The target is a DUF4327 domain-containing protein from Nostocales, possibly a single domain of it.

Target sequence: MIQQVIHPMVKLQRNVQSLVESNIIKPNDRIWKIALLYGDEWQHWKQELLDFGFSTQDPIGDLLAVEKWDDD

Starting nanobody, numbered sequentially along the chain: QVQLQESGGGLVQAGGSLRLSCAASAALSSIAAVGWYRQAPGKERAAAAAAYSGGPDYAADSVKGRFTISRDNAKNTVYLQMNSLKPEDTAVYYCAAILWSNLDSIYWGQGTQVTVSS

The predicted pose of the binder on its target:
């Protein structure tokens, strides 16, 4: 049995998907719009996004479309 | 860069109202989004309300219907109107902003204390 390990970026995706489903943000909104919802944690998540090649000006839909996160 | 300065905090009885002010050192047209955060004793700082240029506005469930963000462009000031205050609203309140010129960063004010007595 393979134990499931939740990648940190999957946690971000799930939280952002929940915000979309609640109509707080839209998939066509740019990623920077989540910053005020994360507050003090935003610097951490911003750096993770940049490390994976995102810009905060990319659409949120691009973040939500990622199916697999590689650390390499 | 922007400097944000909060004012209007103080002591108020439960059920009362306060209006917090956040004076910005730049024109409000340069601000893409503004938010109000609060940090209760022993807790992490958390978002209470936010307003984006062009909308929509956000409010945490704990303050929905009671807190409203407004602005005065002539004074470069954003307000948080807090009504029907409860003891659990006691916190240091912070203004925060995102500028169009630097969408990657949140600029923080220094905080103002709000104390709601029962």
């Amino acid at each position: 049995m393979i134990q499931q390990v939740i990648h940190p970026m999957v946690k971000l995706q799930r939280n952002v998907q929940s915000l979309v489903e609640s109509n707080i943000i839209k998939p066509n909104d740019r990623i920077w719009k989540i910053a005020l919802l994360y507050g003090d944690e935003w610097q951490h998540w911003k750096q993770e996004l940049l490390d994976f090649g995102f810009s905060t000006q990319d659409p949120i839909g691009d973040l939500l479309a990622v199916e697999k996160w590689d650390d390499d | 860069q922007v400097q944000l300065q909060e004012s209007g905090g103080g002591l108020v009885q439960a059920g009362g109202s306060l209006r917090l002010s956040c004076a910005a050192s730049a024109a409000l047209s340069s601000i893409a989004a503004v938010g109000w955060y609060r940090q209760a004793p022993g807790k992490e700082r958390a978002a209470a309300a936010a307003a984006y240029s062009g909308g929509p506005d956000y409010a945490a469930d704990s303050v929905k219907g009671r807190f409203t963000i407004s602005r005065d462009n002539a004074k470069n000031t954003v307000y948080l109107q807090m009504n029907s205050l409860k003891p659990e609203d006691t916190a240091v309140y912070y203004c925060a902003a995102i500028l169009w010129s630097n969408l990657d960063s949140i600029y923080w004010g220094q905080g103002t204390q709000v104390t709601v007595s029962s």

All structures and binding outcomes here are computed predictions, not measurements.

## Design 1: CDR1

With p.Gly35Thr, predicted binding comes out weaker than for the running best, the starting nanobody. Binder Gly35 only grazes target Leu36, and the variant cannot be placed reliably on the target. The branched threonine may need more room than this spot offers.

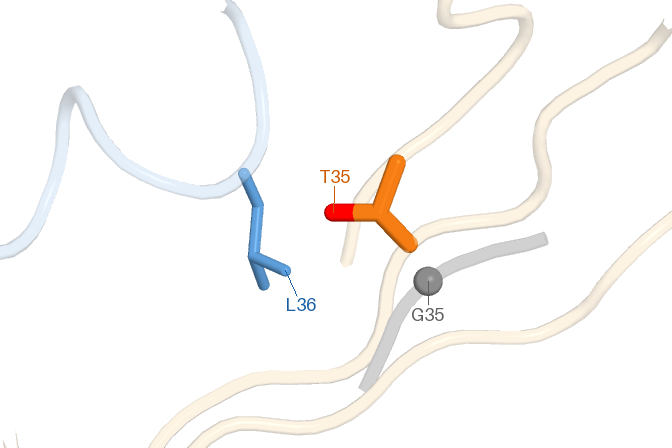
p.Gly35Thr beside target Leu36, with the old side chain gray, the new one orange and target residues blue. Dashes in these pictures mark polar contacts in a single prediction; the text follows the consensus of the predictions, so the two can differ.

## Design 2: CDR2 and CDR3

The p.Ala50Pro + p.Tyr58Trp + p.Asp104Asn combination greatly reduces predicted affinity. Beforehand, binder Ala50 rests on target Leu36, binder Tyr58 lies against target Ile24 and Leu37, and binder Asp104 hydrogen-bonds to target Thr56 and, through backbone, Lys46. No dependable binding mode emerges afterwards, and no single edit can be blamed.

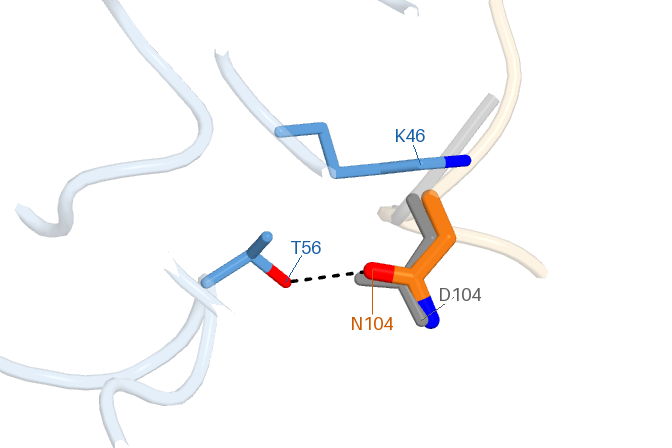
p.Asp104Asn with target Lys46 and Thr56.

## Design 3: CDR2 and CDR3

According to the prediction, p.Ala50Val + p.Tyr52Leu + p.Ile98Tyr makes the binder worse at holding the target. The original residues cover a helical patch on the target: Ala50 meets Leu36, Ile98 meets Trp32 and Leu36, and Tyr52 lies on Trp32 and Lys33, hydrogen-bonding to the latter's backbone. Leucine cannot make that side-chain bond, and the other replacements add bulk, but the variant's placement is too uncertain to show what matters.

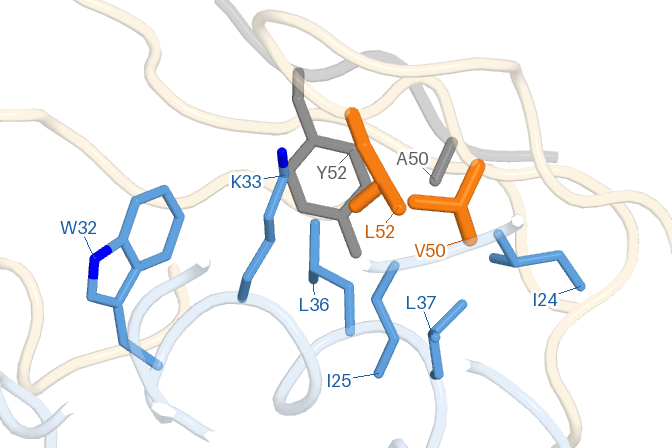
p.Tyr52Leu and p.Ala50Val near target Trp32, Lys33, Leu36 and Leu37.

## Design 4: CDR2

With p.Tyr52Glu, predicted binding is much weaker than for the running best. The CDR2 ring that covers target Trp32 and Lys33 is gone, and the model finds no convincing complex. A negative charge near the lysine seems a poor substitute for aromatic packing and the backbone hydrogen bond.

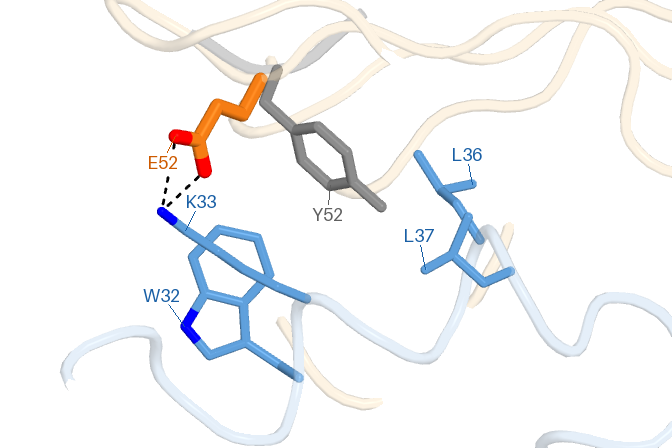
p.Tyr52Glu near target Trp32, Lys33, Leu36 and Leu37.

## Design 5: CDR2

The p.Tyr52Trp substitution enhances predicted affinity. Tryptophan keeps tyrosine's contacts with target Trp32 and Lys33, including the backbone hydrogen bond, and also reaches target Leu37. Its broader ring probably buries more of the helix while still supplying a hydrogen-bond donor. This design becomes the running best, and Trp52 is carried forward.

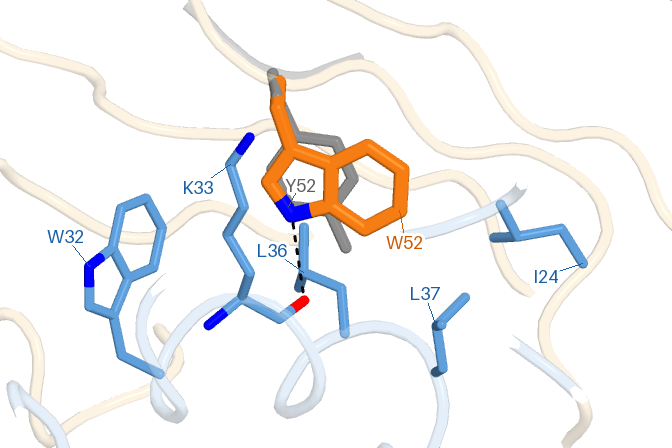
p.Tyr52Trp with target Trp32, Lys33 and Leu37.

## Design 6: CDR2 and CDR3

In the prediction, p.Pro56Leu + p.Ile98Trp + p.Asp104Asn leaves the binder far worse at holding the target. Binder Pro56 only brushes target Ile24, whereas Ile98 sits on target Trp32 and Leu36, and Asp104 bonds to target Lys46 and Thr56. The variant has no trustworthy placement. Crowding by tryptophan or loss of aspartate's charge could contribute, but neither is isolated.

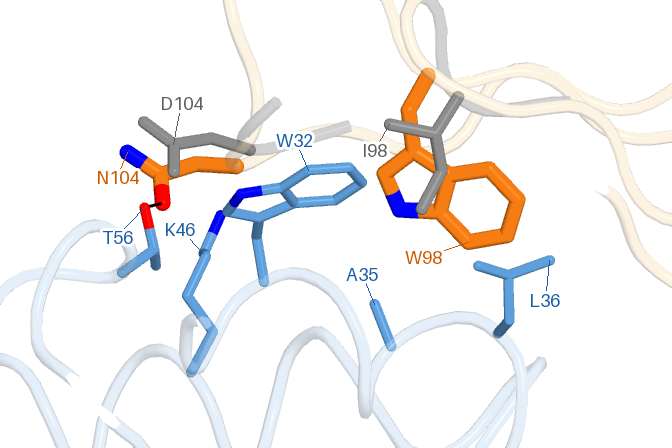
p.Asp104Asn and p.Ile98Trp near target Trp32, Leu36, Lys46 and Thr56.

## Design 7: CDR2 and CDR3

With p.Trp52Phe + p.Ser53Asp + p.Ile106Pro, computed binding falls well below the running best. Binder Phe52 keeps target Lys33 and Leu37 but loses Trp32 and the hydrogen bond. Binder Asp53 skims target Lys33, where serine had no steady contact. Isoleucine at 106 spans target Ala35, Leu36, Gly39 and Trp42, whereas proline retains only Leu36. These losses together likely outweigh a new backbone bond from binder Asp104 to target Trp42.

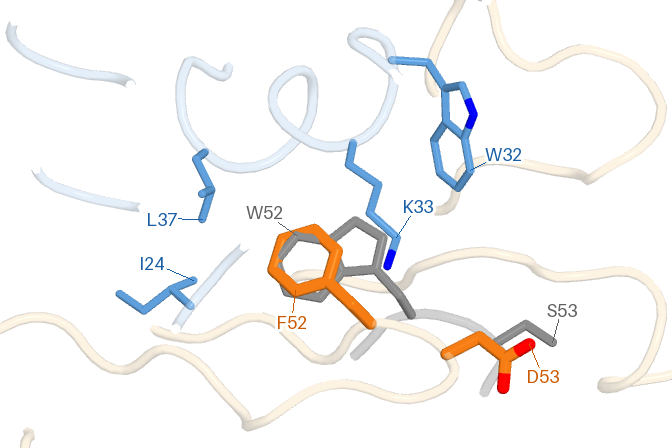
p.Trp52Phe and p.Ser53Asp near target Trp32, Lys33 and Leu37.

## Design 8: all three CDRs

The p.Ala32Thr + p.Tyr58Arg + p.Ile106Tyr combination sharply lowers predicted affinity. It alters binder residues that touch target Trp32, the Ile24 and Leu37 pair, and the patch from Ala35 to Trp42, respectively. Bringing polar groups onto these largely nonpolar surfaces may be costly, though no reliable complex is available to confirm it.

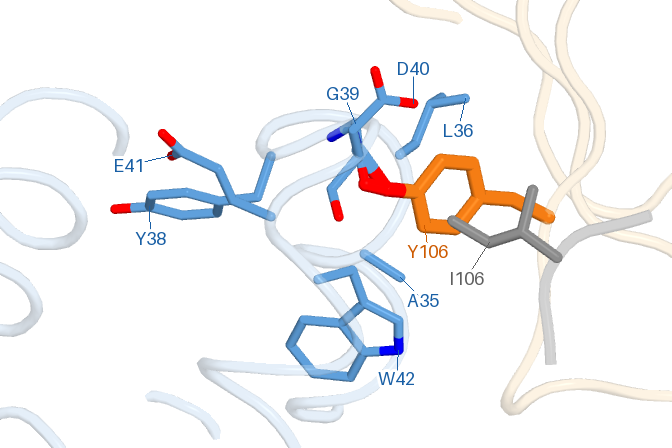
p.Ile106Tyr near target Ala35, Leu36, Gly39 and Trp42.

## Design 9: CDR3

According to the prediction, p.Ile106Asp makes the binder much worse at holding the target. Isoleucine's packing against target Ala35, Leu36, Gly39 and Trp42 disappears, and aspartate merely grazes target Gln43. A short, charged side chain is presumably ill suited to this hydrophobic patch.

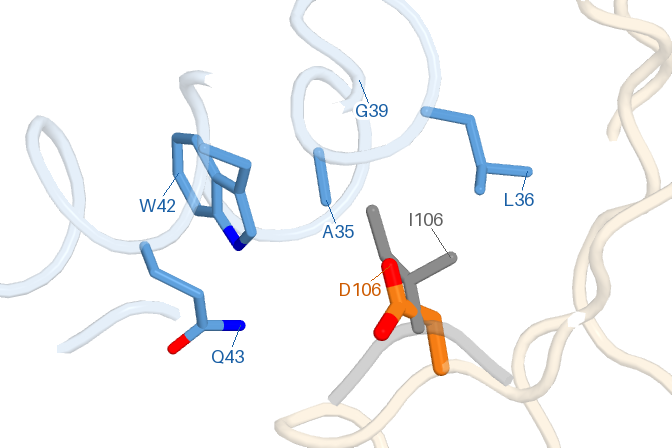
p.Ile106Asp with target Ala35, Leu36, Gly39, Trp42 and Gln43.

## Design 10: CDR3

With p.Trp100Val + p.Leu103Ile + p.Ile106Tyr, predicted binding comes out far weaker than for the running best. Binder Val100 loses tryptophan's hold on target Trp32, while binder Ile103 keeps Trp32 but drops target Gln57. Binder Tyr106 hydrogen-bonds to the backbone of target Ala35 and Leu36 but leaves Trp42. Binder Ala50 and Trp52 gain contact with target Leu36, and binder Ala47 with target Leu37, apparently too little to offset reduced cover of the target's tryptophans.

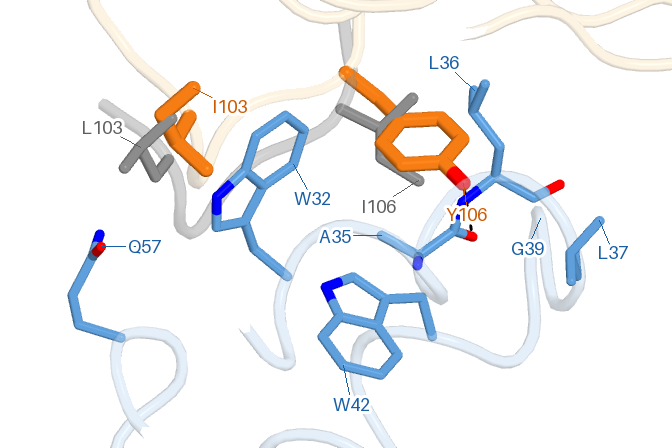
p.Ile106Tyr and p.Leu103Ile with target Trp32, Ala35, Leu36, Trp42 and Gln57.

## Design 11: all three CDRs

The p.Gly35Phe + p.Tyr58Glu + p.Ile98Ser combination greatly reduces predicted affinity. It adds a ring where glycine grazes target Leu36, a charge where tyrosine covers target Ile24 and Leu37, and a small polar group where isoleucine meets target Trp32 and Leu36. Any of these could disrupt packing, and the model cannot settle on a binding mode.

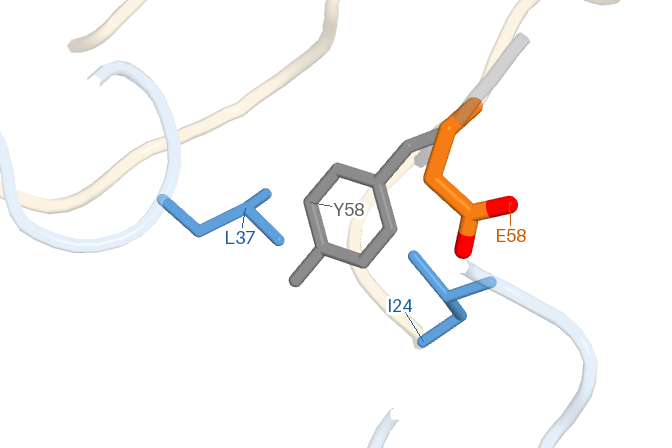
p.Tyr58Glu near target Ile24 and Leu37, with the variant overlaid on the earlier design's pose.

## Design 12: CDR3

The prediction has p.Ile98Phe making the binder far worse at holding the target. Phenylalanine keeps target Trp32 and Leu36 and adds Ala35. Binder Ala50 gains target Leu36 and binder Trp52 gains target Ile24, while binder Ile106 loses Leu36. The contacts do not explain so large a drop, though the ring may disturb a snug fit.

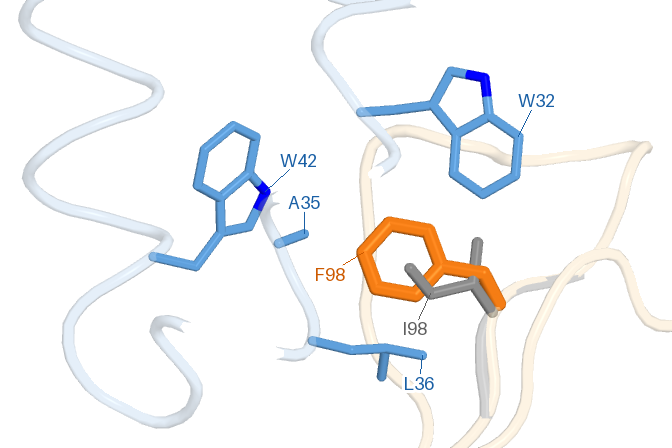
p.Ile98Phe with target Trp32, Ala35 and Leu36.

## Design 13: CDR3

With p.Asn102Asp + p.Ser105Asn + p.Ile106Leu, predicted binding comes out stronger than for the running best. Binder position 102 has no steady target contact before or after. Binder Asn105 hydrogen-bonds to target Gln43 and Lys46, where serine had no lasting partner. Binder Leu106 keeps target Ala35, Gly39 and Trp42 but releases Leu36, which binder Ala50 and Trp52 now touch. Binder Asp104 adds a backbone bond to target Trp42.

Extra hydrogen bonds beside preserved hydrophobic packing plausibly explain the gain, although no edit is tested alone. All three are carried forward in the new running best.

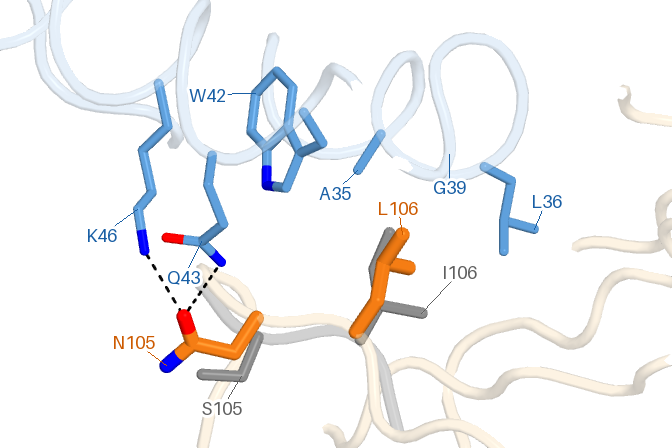
p.Ile106Leu and p.Ser105Asn with target Ala35, Gly39, Trp42, Gln43 and Lys46.

## Design 14: CDR3

The p.Leu106Asn substitution sharply reduces predicted affinity. Leucine nestles against target Ala35, Gly39 and Trp42, whereas asparagine only brushes Ala35, Leu36 and Trp42. Binder Ala50 and Trp52 also lose target Leu36, and binder Asp104 loses its bond to target Trp42. Since asparagine is similar in size to leucine, polarity is the likely problem.

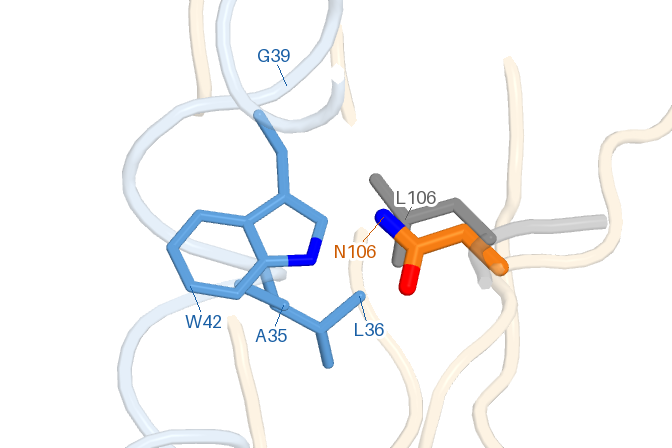
p.Leu106Asn with target Ala35, Leu36, Gly39 and Trp42.

## Design 15: CDR1 and CDR3

According to the prediction, p.Ala33His + p.Trp100Arg + p.Leu103Phe makes the binder much worse at holding the target. Originally, binder Ala33 touches target Leu36, binder Trp100 and Leu103 both contact target Trp32, and Leu103 also reaches target Gln57. Added bulk and charge may upset this arrangement, but the variant's placement is unreliable and the edits cannot be separated.

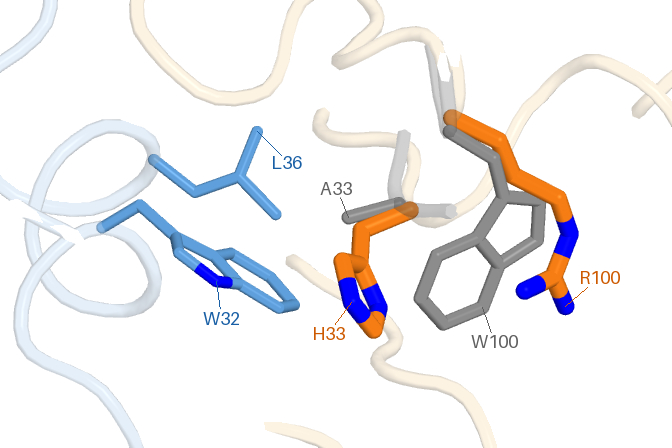
p.Ala33His and p.Trp100Arg near target Trp32 and Leu36.

## Design 16: CDR2

With p.Gly55Phe, predicted binding is weaker than for the running best. Glycine hardly meets target Lys33, whereas phenylalanine lies against target Asp29 and Lys33, and binder Leu106 regains target Leu36. The added contacts do not explain the decline; the loop may depend on glycine's backbone freedom.

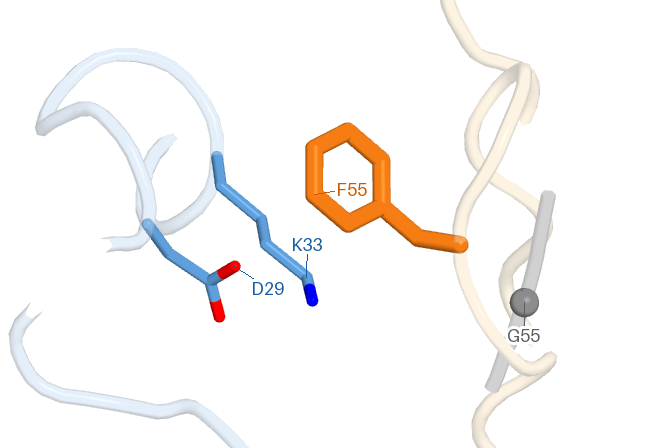
p.Gly55Phe with target Asp29 and Lys33.

## The final design

The best overall is design 13, carrying p.Tyr52Trp + p.Asn102Asp + p.Ser105Asn + p.Ile106Leu. It is predicted to bind far better than the starting nanobody, with moderate confidence in the modelled interface.

Final sequence: QVQLQESGGGLVQAGGSLRLSCAASAALSSIAAVGWYRQAPGKERAAAAAAWSGGPDYAADSVKGRFTISRDNAKNTVYLQMNSLKPEDTAVYYCAAILWSDLDNLYWGQGTQVTVSS

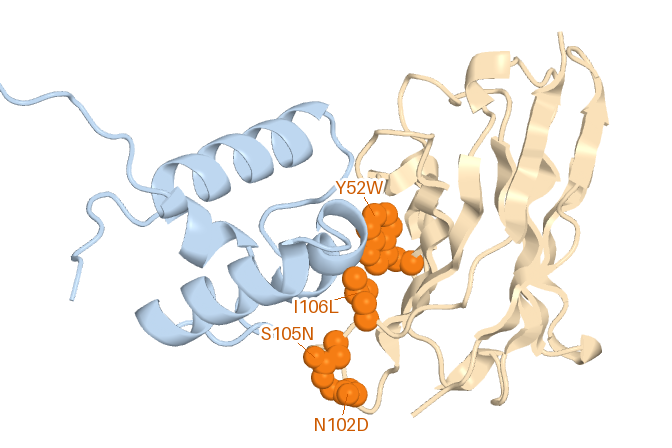
The final complex, with the target pale blue, the binder pale orange and side chains that differ from the start as orange spheres.

## What the target wants

The predictions favor closely fitted hydrophobic cover of target Trp32, Ala35, Leu36, Leu37 and Trp42. The best-supported choices are a large aromatic hydrogen-bond donor at binder position 52, with tryptophan ahead of tyrosine, and leucine or isoleucine at 106. Isoleucine is preferred to phenylalanine at 98. Binder Tyr58, Trp100, Leu103 and the small alanines at 32, 33 and 50 complete the packing, though they are changed only in combinations.

Polar groups are favored around this core, where binder Asp104 and Asn105 together bond to target Trp42, Gln43, Lys46 and Thr56. In the unedited framework, binder Tyr37 bonds to the backbone of target Leu36, binder Trp108 rests on target Gly39, and binder Arg45 forms a salt bridge with target Asp40. Binder Glu44 lies near the like charge of target Glu41, a possible liability that remains untested.

The predictions argue against glutamate at binder position 52, aspartate or asparagine at 106, and added bulk at Gly35, Gly55 or Ile98, even where a larger side chain touches more of the target.